# Mutations in a nanobody designed against Drosophila Cryptochrome-1

The binder covered a largely hydrophobic surface, formed by a β-strand and a neighbouring helix, on the photolyase/cryptochrome alpha/beta domain of Drosophila melanogaster Cryptochrome-1. All structures and binding outcomes were computed predictions, untested by experiment.

Target: GANVIWFRHGLRLHDNPALLAALADKDQGIALIPVFIFDGESAGTKNVGYNRMRFLLDSLQDIDDQLQAATDGRGRLLVFEGEPAYIFRRLHEQVRLHRICIEQDCEPIWNERDESIRSLCRELNIDFVEKVSHTL

Starting nanobody: DVQLVESGGGLVQPGGSLRLSCAASGFTFYDAAVGWFRQAPGKEREFIGAIRRGGDSTYYAVSEKGRFTISRDNSKNTLYLQMNSLRPEDTAVYYCAAQELYILGFPNSLAYFYWGQGTLVTVSS

Residues were numbered sequentially along each chain, not by an antibody scheme. In the starting model, the binder's CDR3 loop formed backbone hydrogen bonds with target Val79 and Glu81 on the strand and reached target Arg90, Leu91 and Gln94 on the helix. Each mutant was made from the running best, initially this nanobody, and compared with it.

(1) Leu101→Ile + Ala111→Val altered two CDR3 residues. Leu101 had shared a backbone hydrogen bond with target Glu81 and lain against Glu81 and Tyr86, while Ala111 had grazed target Leu78 and Phe80. Predicted binding went down. No reliable pose emerged, and this pair alone could not show which mutation was responsible.

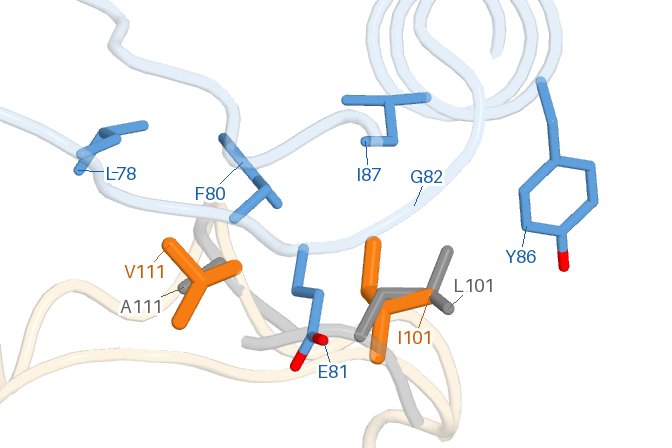
Leu101→Ile + Ala111→Val near target Leu78, Phe80, Glu81 and Tyr86, with old side chains gray, new ones orange and target residues blue. Here and below, any dashes link polar atoms that lie close in one sampled model; the text follows the consensus of the predictions, so the two can differ.

(2) Ser109→Val + Leu110→Val replaced a serine that had brushed target Gln94 and a leucine that had rested on target Ile33, its backbone hydrogen-bonded to Gln94. The modelled complex was destabilized. Its geometry was uncertain, but two adjacent β-branched residues may have strained the loop.

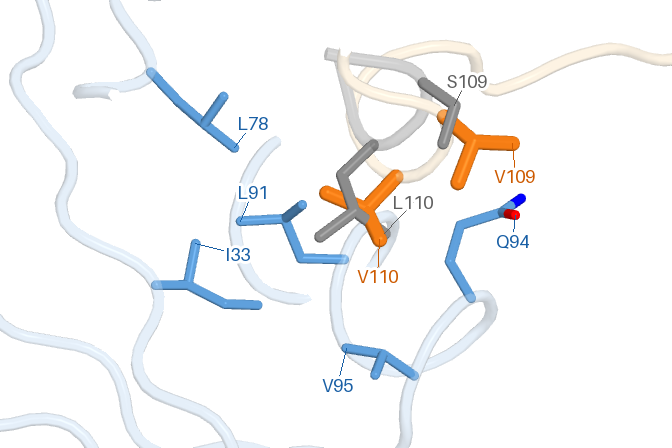
Ser109→Val + Leu110→Val near target Ile33, Gln94 and Val95.

(3) Asn108→Arg + Phe113→Glu introduced two charges. Asn108 had contacted target Leu78, while Phe113 had nestled against target Phe80, Arg90 and Leu91, its backbone hydrogen-bonded to Arg90. The pair was predicted to reduce affinity. The binder could not be placed with confidence, possibly because a carboxylate suited the ring's hydrophobic site poorly, although the arginine could also have contributed.

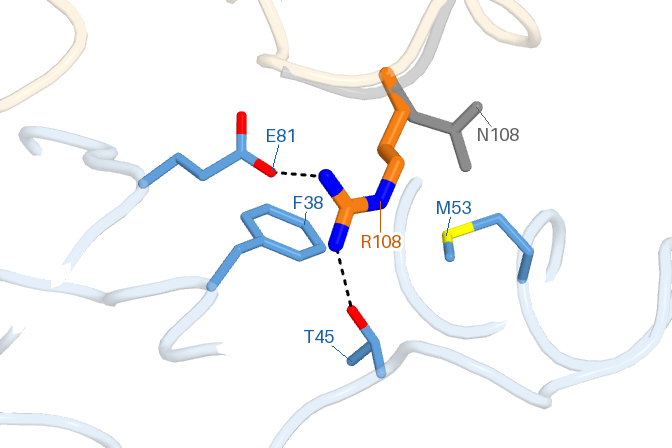
Asn108→Arg with target Phe38, Thr45, Met53 and Glu81, the old binder overlaid on the new pose.

(4) Arg53→Lys + Phe113→Gln changed the CDR2 arginine that had formed a salt bridge with target Glu81, along with the ring lying against the target helix. The mutant underperformed the running best in the prediction. No dependable contacts were obtained. Lysine's shorter reach, the missing ring or both might have been responsible.

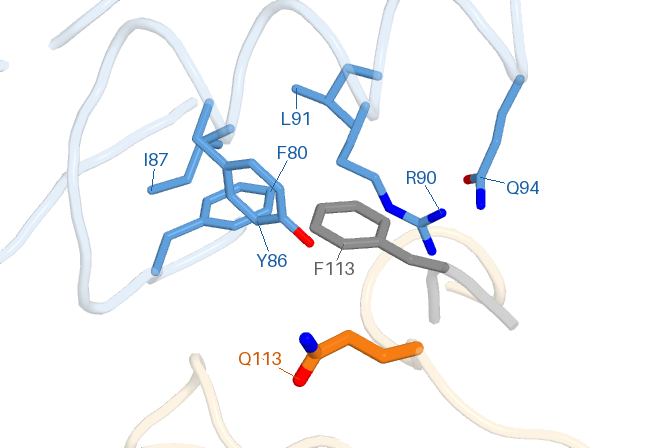
Phe113→Gln near target Phe80, Tyr86, Arg90 and Leu91.

(5) Phe113→Asn alone removed the ring that had touched target Phe80, Arg90 and Leu91. The change hurt predicted binding. The pose became uncertain, suggesting that a short polar amide could not replace this hydrophobic packing.

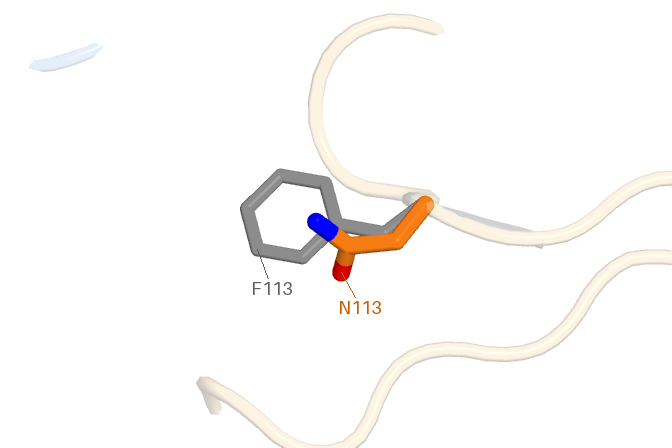
Phe113→Asn, with the old binder overlaid on the new pose.

(6) Leu101→Ile alone reshaped the side chain beside target Glu81 and Tyr86. By the model, it probably impaired binding. No trustworthy pose resulted. Because both residues are similarly hydrophobic, shape was the likely cause: branching nearer the backbone may have hindered pairing with the target strand.

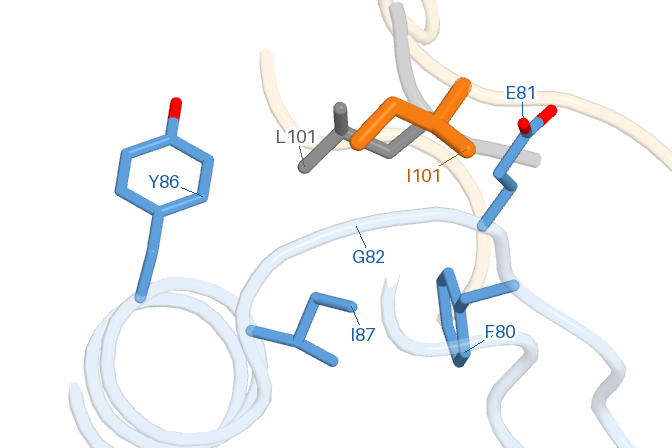
Leu101→Ile near target Glu81, Tyr86 and Ile87.

(7) Leu104→Ser replaced a residue that had met target Val79 through both packing and a backbone hydrogen bond. Predicted binding stayed about flat, and the mutation was not kept. Serine only skimmed Val79, but binder Phe106 gained contacts with target Asp64, Arg76 and Leu77, which may have compensated.

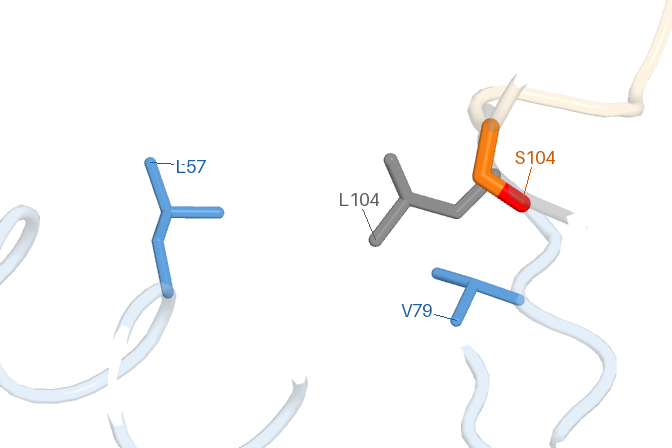
Leu104→Ser near target Leu57 and Val79.

(8) Leu101→Ile + Ser109→Pro changed the leucine against target Glu81 and Tyr86 and the serine lightly touching target Gln94. When modelled, the complex was destabilized. It had no well-defined pose. Isoleucine had already been unfavorable alone, so the proline's effect remained unknown.

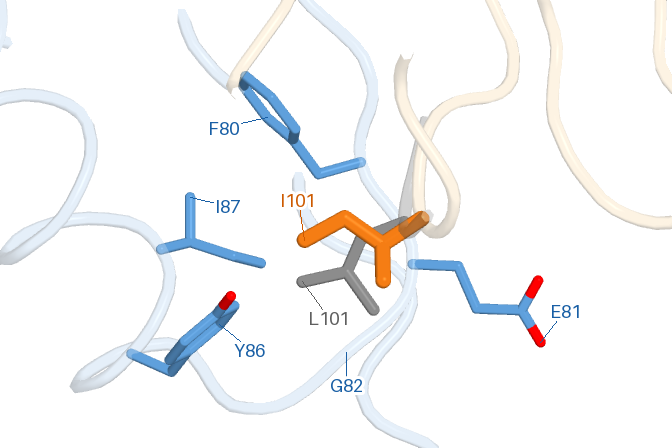
Leu101→Ile beside target Phe80, Glu81 and Tyr86.

(9) Tyr102→Leu + Phe113→Gln removed two aromatic rings, the first from target Leu78 and Phe80, the second from target Phe80, Arg90 and Leu91. The pair was predicted to enhance affinity and became the running best. Leu102 lay against Phe80, while Gln113 hydrogen-bonded to target Tyr86 and contacted Arg90. Binder Gln99 and Ala111 gained packing against Phe80 and Leu78, respectively, although binder Leu110 lost its hydrogen bond to target Gln94. The loop may have settled more closely on the strand, but neither mutation could be credited from this pair alone.

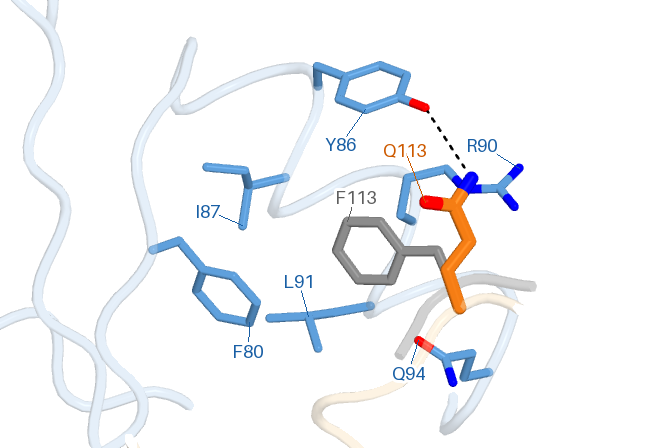
Phe113→Gln among target Phe80, Tyr86, Arg90 and Leu91.

(10) Leu102→Phe put a ring where leucine had contacted target Phe80. The mutant fell far short of the running best in predicted binding. No credible pose was found, perhaps because a bulky, rigid ring fitted poorly between loop and strand.

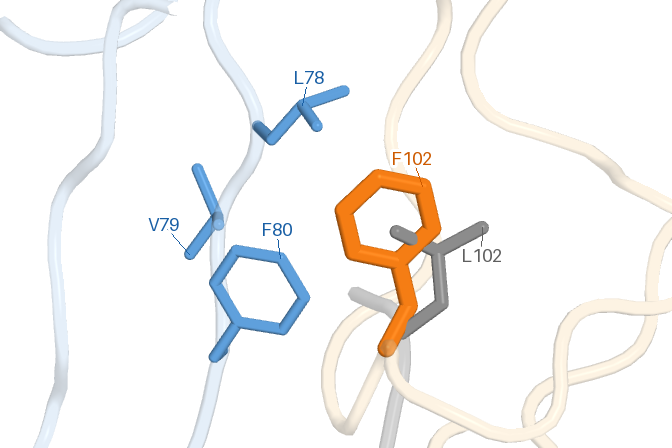
Leu102→Phe near target Leu78, Val79 and Phe80.

(11) Leu102→Asn exchanged the same contact with target Phe80 for a polar side chain of similar size. The change hurt computed binding severely. The binder's placement was unreliable, suggesting that this position needed hydrophobicity as well as modest size.

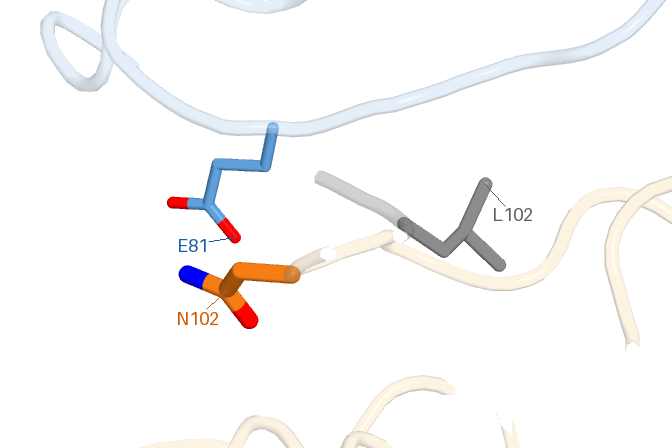
Leu102→Asn with target Glu81, the old binder overlaid on the new pose.

(12) Leu104→Gly deleted the side chain resting on target Val79. It probably made little difference to modelled binding and was not carried forward. Glycine retained the backbone hydrogen bond with Val79. Binder Gln99 and Leu110 gained hydrogen bonds to target Gln94, as did binder Asn108 to the backbone of target Arg76. These may have offset the packing lost at position 104, between binder Leu101 and target Glu81 and Ile87, and between Leu110 and target Val95.

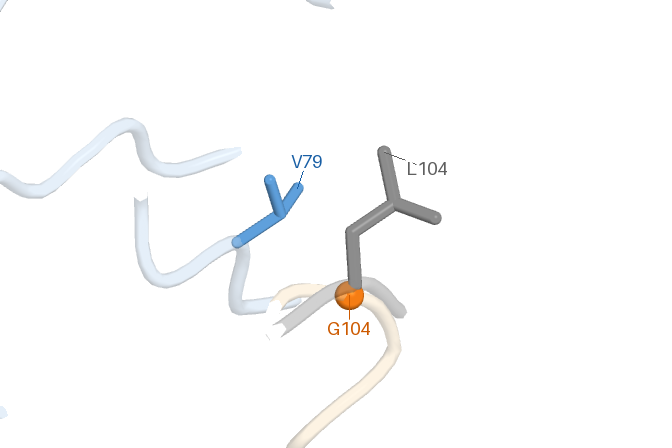
Leu104→Gly beside target Val79.

(13) Gly105→Val added a branched side chain where the loop had just reached target Leu77 and Leu78. Predicted binding went down sharply. No reliable pose remained. The faint original contacts did not explain this, but the loop may have needed glycine's flexibility or small size.

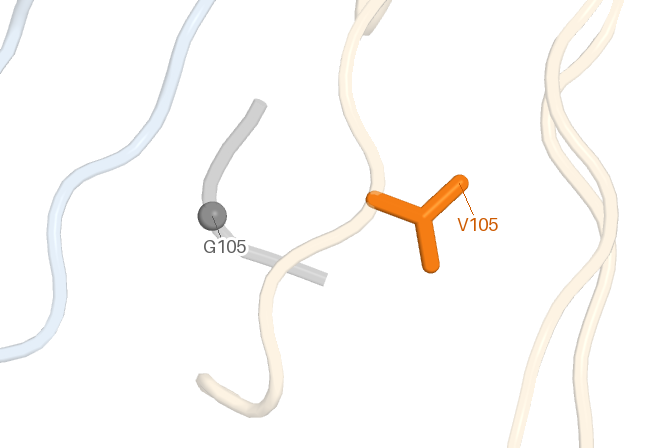
Gly105→Val, with the old binder overlaid on the new pose.

(14) Gln113→Phe restored the original residue where glutamine had hydrogen-bonded to target Tyr86 and touched Arg90. The modelled complex was stabilized, and this mutant became the running best. Phe113 again lay against target Phe80, Arg90 and Leu91, with a backbone hydrogen bond to Arg90. Binder Tyr114 regained its packing and hydrogen bond with Arg90, and binder Leu110 its bond to target Gln94, while binder Ile103 left target Phe38. The ring probably seated the loop on the helix. The design now differed from the start only by Tyr102→Leu, isolating that mutation as favorable.

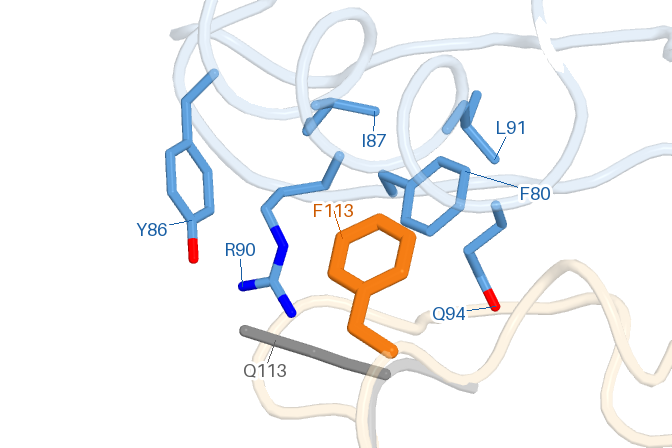
Gln113→Phe among target Phe80, Ile87, Arg90 and Leu91.

(15) Leu101→Ile + Leu102→Asn altered neighbours that had contacted target Glu81, Tyr86 and Ile87, and target Phe80, respectively. The pair was predicted to reduce affinity greatly. Ile101 touched Phe80, Tyr86 and Ile87, while Asn102 took over the backbone pairing with Glu81. Binder Glu100 gained bonds to target Tyr86 and Arg90, but binder Arg53 lost its salt bridge and binder Ile103 lost its backbone bond and packing with target Val79. The loop appeared to have slipped along the strand, at a cost the new contacts did not repay.

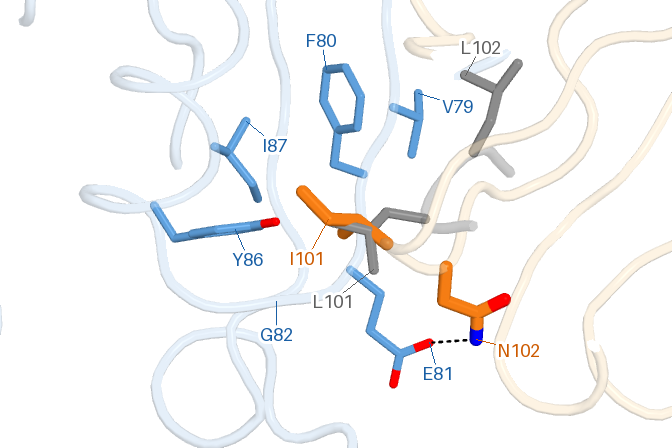
Leu101→Ile + Leu102→Asn near target Val79, Phe80, Glu81 and Tyr86.

(16) Asn108→Asp placed a negative charge on the residue lying against target Leu78. The mutant slightly outperformed the running best in the prediction and replaced it. Asp108 kept the Leu78 contact, while binder Ala111 lost its own. The contacts did not explain the gain, although attraction to nearby target Arg76 was plausible.

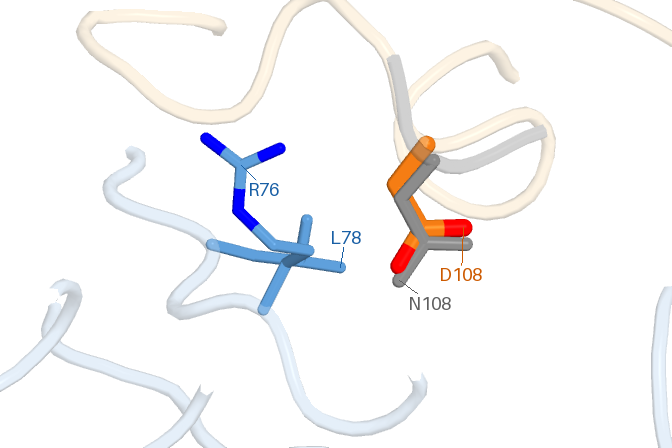
Asn108→Asp near target Arg76 and Leu78.

(17) Asp108→Glu lengthened the acidic side chain on target Leu78. The change was roughly neutral for predicted binding, so aspartate stayed. Glu108 reached both Leu78 and target Arg76, and binder Ala111 regained Leu78. Binder Ile103 and Phe113 lost contact with target Phe80 and Ile87, respectively, perhaps cancelling those gains.

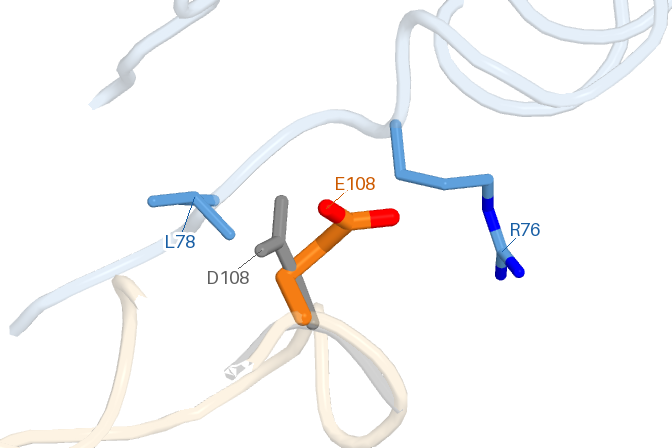
Asp108→Glu near target Arg76 and Leu78.

The overall best design carried Tyr102→Leu + Asn108→Asp. Its predicted binding was far better than that of the starting nanobody, with moderate confidence in the modelled interface.

Final nanobody: DVQLVESGGGLVQPGGSLRLSCAASGFTFYDAAVGWFRQAPGKEREFIGAIRRGGDSTYYAVSEKGRFTISRDNSKNTLYLQMNSLRPEDTAVYYCAAQELLILGFPDSLAYFYWGQGTLVTVSS

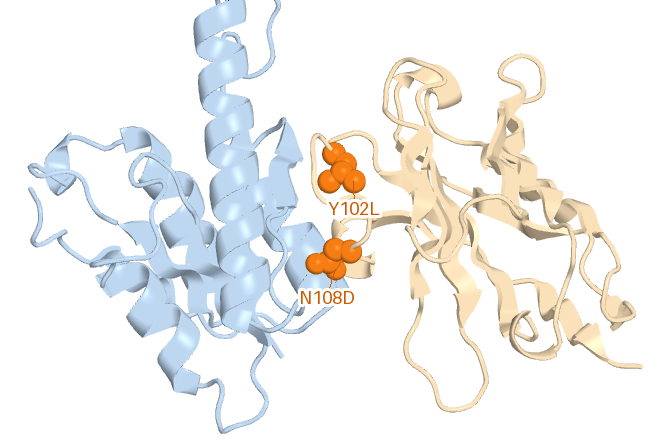
The final complex, with the target pale blue, the binder pale orange and the side chains from Tyr102→Leu + Asn108→Asp as orange spheres.

Overall, the predictions favored a CDR3 whose backbone paired with target Val79 and Glu81 through binder positions 101, 103 and 104, with hydrophobic side chains gathered around target Phe80. They preferred leucine at binder 101 and 102, glycine at 105, and phenylalanine at 113 against the helix. Aspartate at 108 offered a slight advantage, with glutamate about equal, while 104 tolerated serine or glycine. Binder Arg53, Ile103, Leu110 and Tyr114 also carried contacts but were never varied alone. The predictions argued against β-branching at 101 or 105, aromatic rings or asparagine at 102, and polar replacements for Phe113.